# Recognition of a universal stress protein by a nanobody

The target was a universal stress protein from Gammaproteobacteria, or possibly one domain of it, and the binder was a 114-residue nanobody.

Target sequence: MYKKILVAIDLTEEAPQVLEKAARLREAHESTLVLTHVVEPVGYAYGGDIPMDLTELQDQLGKAAKDQLAAYGNQYNVAADQQIVTVGRPESEIHRLAKELDIDLIVVGSHGRSGFQLLLGSTANGVLHGAVCDVLAARIT

Starting nanobody: DVQLQESGGGLVQAGGSLRLSCAASGSISSFLAVGWWRQAPGKEREFVARILRDGDTKLADSVKGRFTISIDSAENTLALQMNRLKPEDTAVYYCFAVSGRTYWGQGTQVTVSS

Predicted starting complex, target first:
Amino acid sequence: MYKKILVAIDLTEEAPQVLEKAARLREAHESTLVLTHVVEPVGYAYGGDIPMDLTELQDQLGKAAKDQLAAYGNQYNVAADQQIVTVGRPESEIHRLAKELDIDLIVVGSHGRSGFQLLLGSTANGVLHGAVCDVLAARIT
Amino acid sequence: DVQLQESGGGLVQAGGSLRLSCAASGSISSFLAVGWWRQAPGKEREFVARILRDGDTKLADSVKGRFTISIDSAENTLALQMNRLKPEDTAVYYCFAVSGRTYWGQGTQVTVSS
Repeated sequence: MYKKILVAIDLTEEAPQVLEKAARLREAHESTLVLTHVVEPVGYAYGGDIPMDLTELQDQLGKAAKDQLAAYGNQYNVAADQQIVTVGRPESEIHRLAKELDIDLIVVGSHGRSGFQLLLGSTANGVLHGAVCDVLAARIT
Repeated sequence: DVQLQESGGGLVQAGGSLRLSCAASGSISSFLAVGWWRQAPGKEREFVARILRDGDTKLADSVKGRFTISIDSAENTLALQMNRLKPEDTAVYYCFAVSGRTYWGQGTQVTVSS
């Protein structure tokens, strides 16, 4: 059913909740997992174009994210070239990768707000709105 | 660490052809995917075509039958052959490659006059 699954994670201690679901889907469908984390540009944080002296900071954030993503990749047996760190707006980058890599399922995490109702976060909601394939919003508790 | 450089853009009359090339500083056949996006002024970027590492190709519906995407391993280049060009194909064409991160070229302008 699903041949290639893109798992978008935020590199927090809650990421295993999303990854465990993706791993079960991989087993059930004999799928390939692709892991991704989207780093926001430092210019977004400062409301404009990135000054040239912030290029090193942007590179350091990307490398740190790559190292953190690799730890999860090792834990869940995802090859290094199936681990992608990109820079941009999360929902836009996820949709782009899904088109580029022929993804047929996107897995994102979604937090419950009050424990009474599951509410979609801004990333999960953005991914659903522009979806180019099936999307699973994995509940995070 | 990977550099991508597009070439081959230019001005062409409707019905004409162009061939875009993208040279890569690393082995182009080793990326998860390589391909092309385009962006016309004031519009969202649009997927054009890509090749997966296993050789599978995909073209956007708007260019199927007119465009062909290929890799020349000997020259280490990605090519986009564009035939029967239309004014709506006018855009900046960007080469991309995916491996650990996404790499982008600087873009090459294609202008199709009516």

The site comprised a target helix bearing E93, R96, K99, E100 and L101, a strand bearing I84 and V85, and the loop residues D81 and D102. All three nanobody CDR loops reached it, as did part of the framework. Residues are numbered sequentially along each chain, without an antibody numbering scheme.

All structures and effects were computed, and none was measured by experiment. Each candidate was made from, and compared with, the best design up to that point, called the reference.

## 1. R to P at position 50

Owing to the substitution of R to P at position 50, the complex was predicted to weaken. In CDR2, R50 had packed against target E100, hydrogen-bonded to its backbone and formed a salt bridge with target D102. Proline offers neither charge nor a hydrogen-bond donor, and the candidate could not be placed reliably on the target.

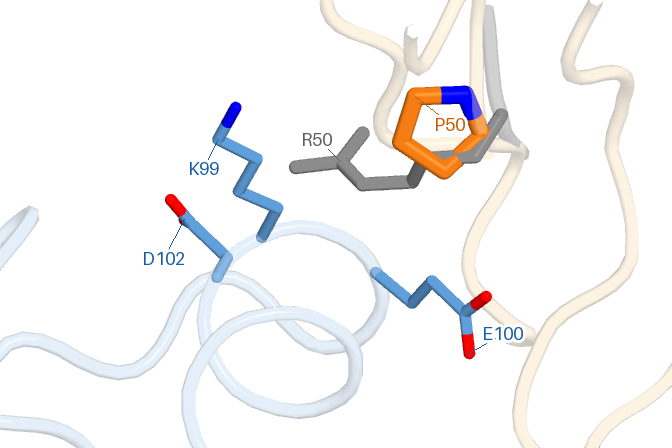
R to P at position 50, overlaid on the reference pose near target K99, E100 and D102, with the old side chain gray, the new one orange and target residues blue. Only one of the repeated predictions is pictured each time, with dashes for its possible hydrogen bonds; a bond that most other predictions lack is treated as absent in the text.

## 2. T to E at position 102

With the starting design as the baseline, T to E at position 102 greatly raised predicted affinity. The CDR3 threonine had rested against target R96 and hydrogen-bonded to it. Glutamate formed a salt bridge there instead, which apparently outweighed the nearness of the target's acidic E93 and E100. This candidate became the reference.

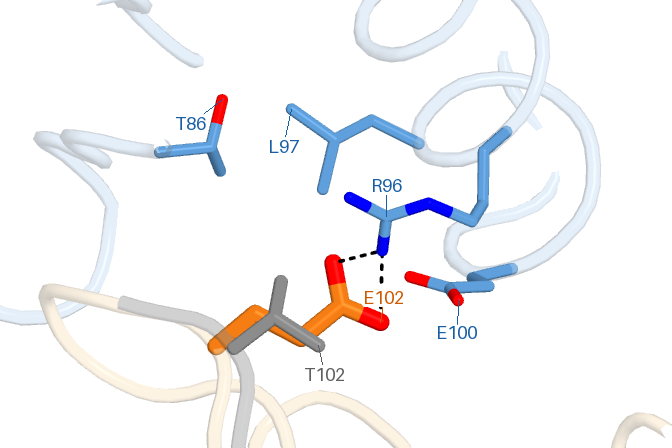
T to E at position 102, with target T86, R96, L97 and E100.

## 3. R to Q at position 101

When R to Q at position 101 was introduced, modelled binding improved. Both CDR3 side chains only grazed target I84 and V85, and glutamine also brushed K66. Such light contacts explained little, although removing a positive charge near that lysine may have helped. The substitution was carried forward.

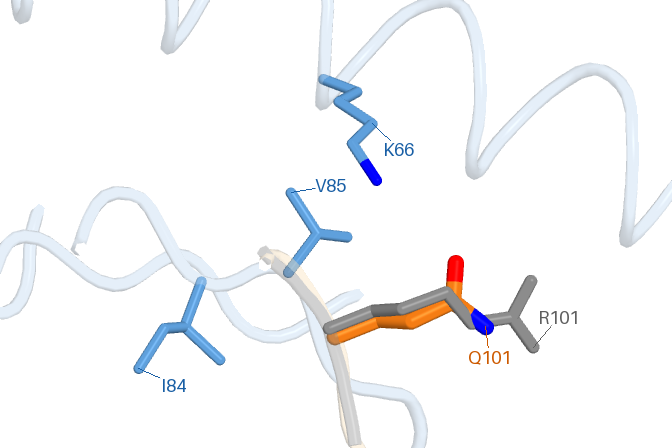
R to Q at position 101, with target K66, I84 and V85.

## 4. F to S at position 96

According to the model, F to S at position 96 likely diminished binding by a wide margin. The CDR3 phenylalanine had lain against target E100. Serine hydrogen-bonded to that glutamate instead, while a backbone hydrogen bond between binder G100 and target D81 disappeared. A small polar group was apparently a poor exchange for the ring's broad surface.

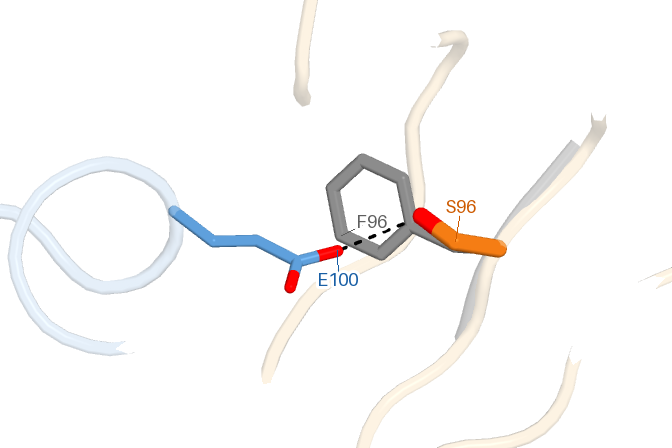
F to S at position 96, with target E100.

## 5. Q to E at position 101

Applied to the reference, Q to E at position 101 was roughly neutral for predicted binding. Glutamate turned a glancing contact with target K66 into close packing and a salt bridge. At an interface's edge, such a pair may barely repay the cost of displacing water from both charges. Glutamine was retained.

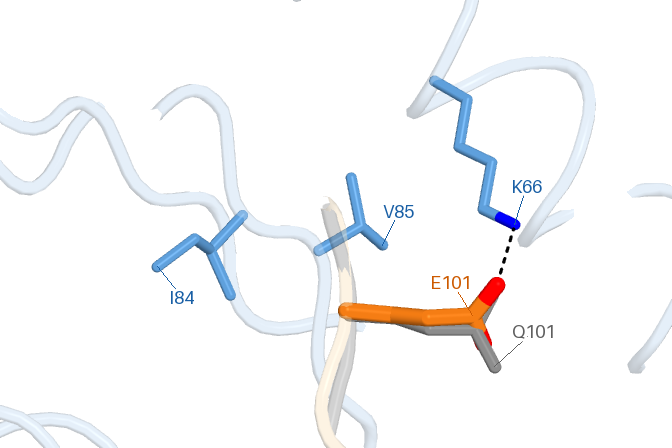
Q to E at position 101, with target K66, I84 and V85.

## 6. A to L at position 33

The computed binding outcome for A to L at position 33 was a large loss against the reference. The CDR1 alanine had made only faint contact with target E100 and L101, yet with leucine no dependable pose emerged. There was probably too little room for the larger side chain.

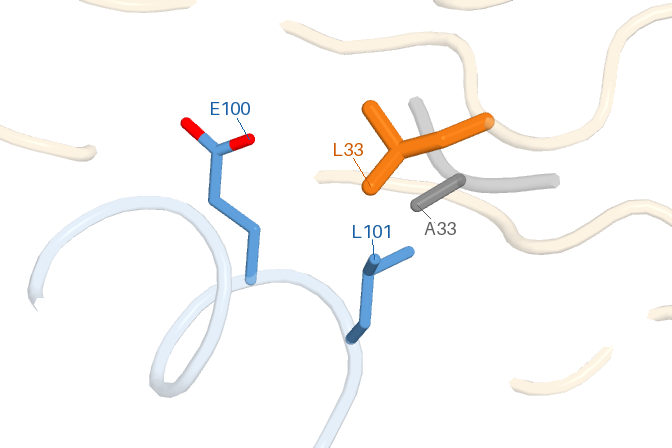
A to L at position 33, with target E100 and L101.

## 7. F to Y at position 96

With the substitution of F to Y at position 96, the modelled complex weakened sharply. Tyrosine still packed against target E100, but binder L32 lost its contact with target L101, and binder W37 with target K99. The added hydroxyl may have been enough to shift a closely fitted interface.

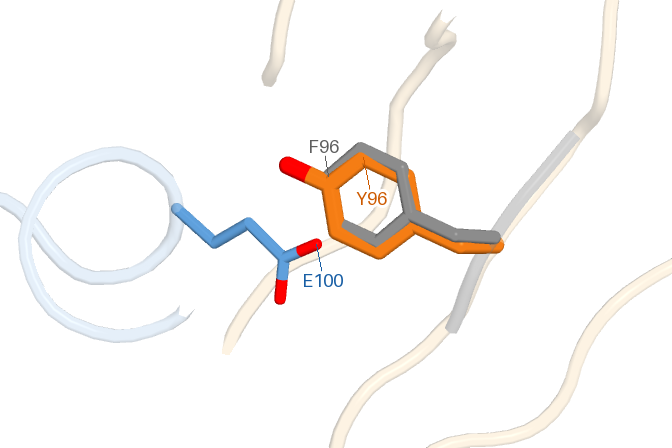
F to Y at position 96, with target E100.

## 8. R to H at position 50

Relative to the reference, R to H at position 50 lowered predicted affinity substantially. No trustworthy pose was obtained. Histidine is shorter than arginine and mostly uncharged at neutral pH, so it probably could not bridge the backbone of target E100 and the carboxylate of target D102.

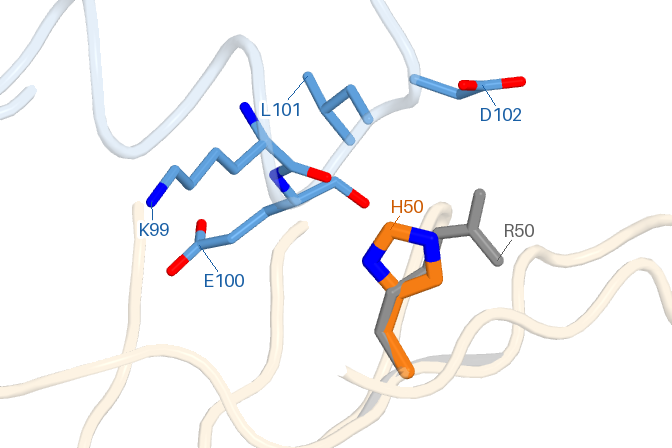
R to H at position 50, overlaid on the reference pose near target K99, E100, L101 and D102.

## 9. L to P at position 52 and E to R at position 102

When L to P at position 52 and E to R at position 102 were introduced together, predicted binding improved. In CDR2, leucine had packed against target L101, whereas proline lay against target D102. In CDR3, arginine gave up the salt bridge to target R96 for bridges to E93 and E100, while packing against both R96 and E100. This patch of mixed charge thus offered partners to either sign.

Elsewhere, binder R50 moved its hydrogen bond from the backbone of target E100 to that of K99. Binder L32 and F47 gained contacts with target I84 and K99, respectively, while binder W104 left R96 and binder G100 lost its bond to D81. Neither substitution was tested alone, so the gain belonged to the pair, and both entered the reference.

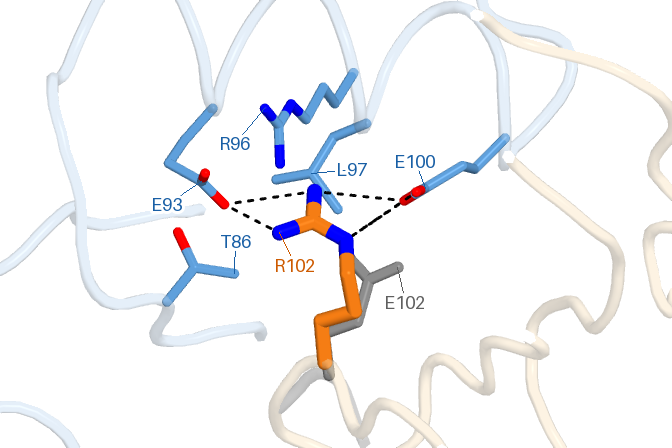
E to R at position 102, with target T86, E93, R96, L97 and E100.

## 10. R to W at position 102

By the model's account, R to W at position 102 likely caused a steep fall in binding. Tryptophan could not reproduce arginine's salt bridges to target E93 and E100, and the candidate found no well-defined pose. A bulky, rigid ring seemed ill suited to this charged patch.

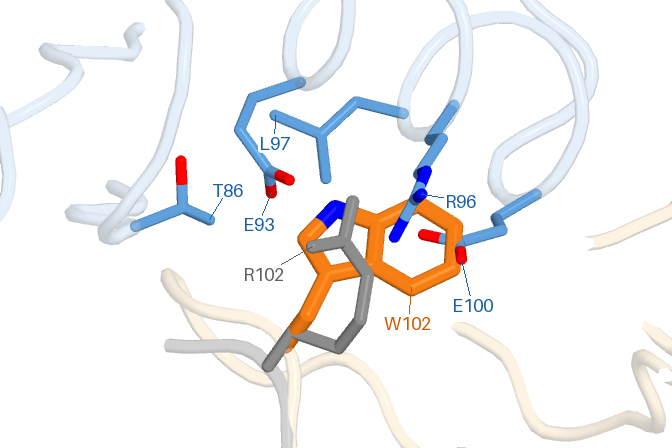
R to W at position 102, overlaid on the reference pose near target T86, E93, R96, L97 and E100.

## 11. P to E at position 52

Applied to the reference, P to E at position 52 was predicted to disfavor binding. Glutamate formed a salt bridge with target K4, but put a negative charge beside target D102, where proline had packed. Binder R50 lost its packing on that aspartate and returned its hydrogen bond to the backbone of target E100, and binder D54 lost its backbone bond to K4. Repulsion and rearrangement probably outweighed the new bridge.

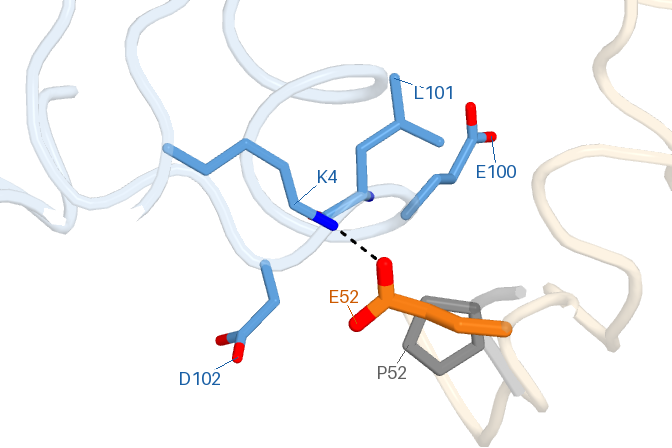
P to E at position 52, with target K4, E100, L101 and D102.

## 12. G to D at position 100

For G to D at position 100, the computed binding outcome was neither a gain nor a loss. Aspartate preserved this CDR3 position's backbone hydrogen bond with target V85 and added packing and a salt bridge with K66. As at binder position 101, pairing with that lysine brought no clear benefit, and glycine stayed.

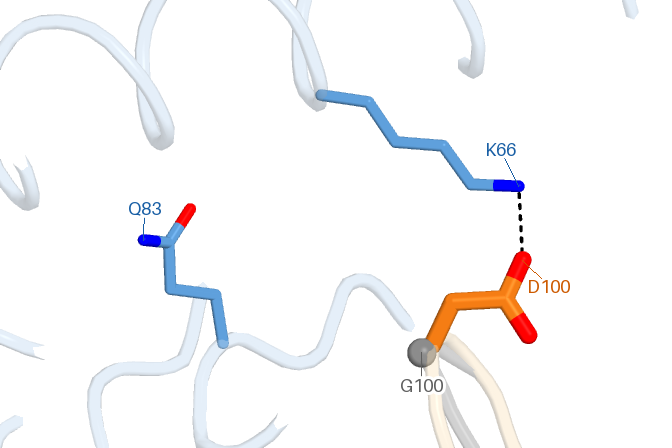
G to D at position 100, with target K66 and Q83.

## 13. F to N at position 96

Owing to F to N at position 96, the predicted complex became much weaker. Like serine, asparagine replaced packing on target E100 with a hydrogen bond, and here binder W37 lost its own bond to that glutamate. New contacts from binder A33 and R102 did not compensate, again suggesting that the ring's nonpolar surface mattered.

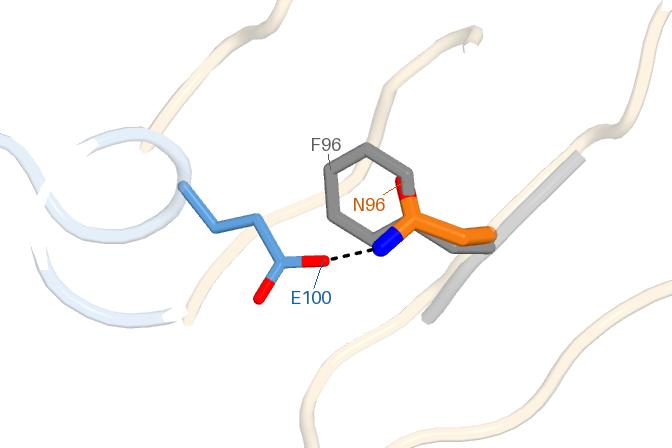
F to N at position 96, with target E100.

## 14. V to S at position 98

Against the reference baseline, V to S at position 98 markedly lowered modelled affinity. The CDR3 valine had nestled among target I84, L97 and L101, a hydrophobic cluster between strand and helix. Serine hydrogen-bonded to target E100 instead, probably leaving the cluster poorly covered.

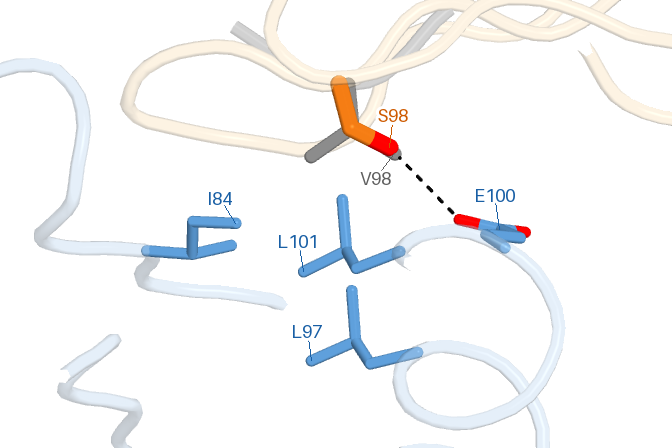
V to S at position 98, with target I84, L97, E100 and L101.

## 15. R to Y at position 102

When R to Y at position 102 was introduced, predicted binding was severely weakened. As with tryptophan, the binder's placement became uncertain. Tyrosine's hydroxyl was apparently no replacement for a flexible, charged side chain able to reach both E93 and E100 of the target.

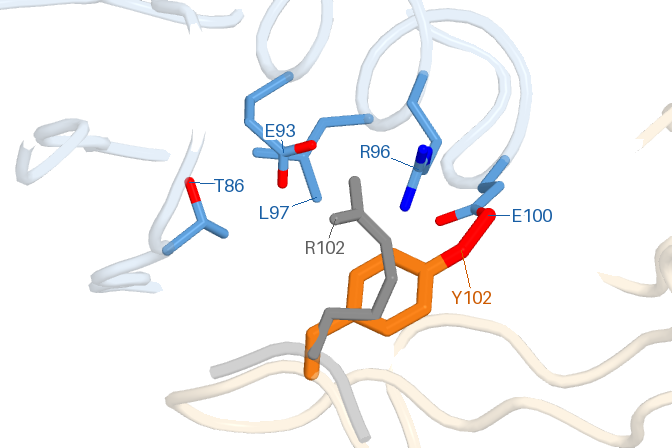
R to Y at position 102, with target T86, E93, R96, L97 and E100.

## 16. R to G at position 50

The model indicated that R to G at position 50 likely diminished binding greatly. Glycine removed the side chain that had bonded to the backbone of target K99, packed against target E100 and paired with target D102. No reliable pose remained, as with proline and histidine, suggesting that arginine's reach and charge anchored CDR2.

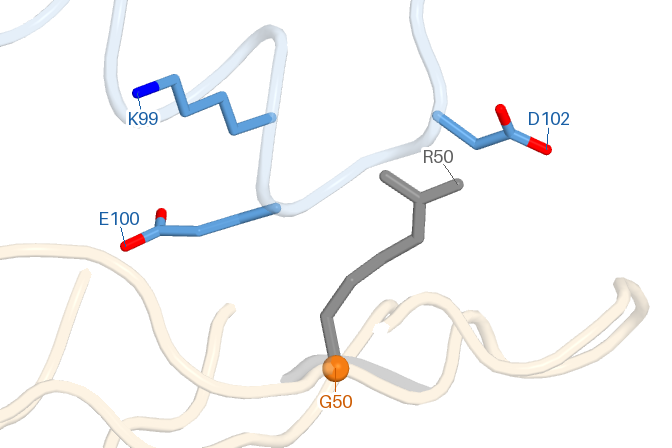
R to G at position 50, overlaid on the reference pose near target K99, E100 and D102.

## 17. A to F at position 33 and F to K at position 96

Applied together, A to F at position 33 and F to K at position 96 strongly disfavored predicted binding. Both original residues had bordered target E100, and the candidate had no dependable pose. Crowding at position 33 and loss of the ring at 96 were both plausible causes, but could not be separated.

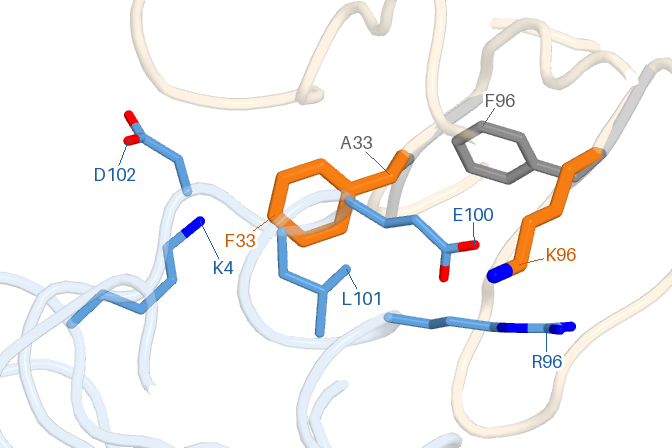
A to F at position 33 and F to K at position 96, overlaid on the reference pose near target K4, R96, E100, L101 and D102.

## The best design and what the target favored

Candidate 9 was the best overall, with a confidently modelled interface and far better predicted binding than the start. Its net substitutions were L to P at position 52, R to Q at position 101 and T to R at position 102.

Final nanobody: DVQLQESGGGLVQAGGSLRLSCAASGSISSFLAVGWWRQAPGKEREFVARIPRDGDTKLADSVKGRFTISIDSAENTLALQMNRLKPEDTAVYYCFAVSGQRYWGQGTQVTVSS

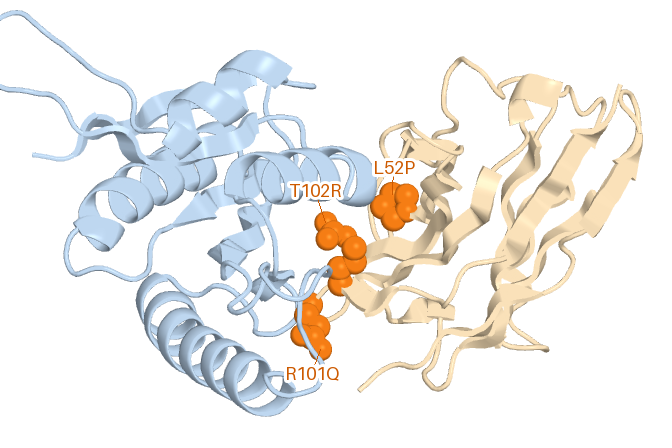
The whole final complex, with the target pale blue, the binder pale orange and side chains that differ from the start as orange spheres.

The predictions favored a binder built around target E100 and its neighbors. Binder position 50 called for arginine, linking the target's backbone to its D102. Position 96 called for phenylalanine against E100, with even tyrosine disfavored. Position 98 favored nonpolar valine against target I84, L97 and L101, and position 33 a side chain as small as alanine.

At binder position 102, the predictions favored a flexible, charged residue: glutamate facing target R96 or, in the best design, arginine spanning E93 and E100, accompanied by proline at binder position 52. At binder position 101, glutamine or glutamate was preferable to arginine.

The modelled results argued against aromatic rings at binder position 102, bulk at 33, glutamate at 52, and trading the packing at 96 or 98 for hydrogen bonds. Added salt bridges to target K66 were tolerated but brought no clear predicted gain.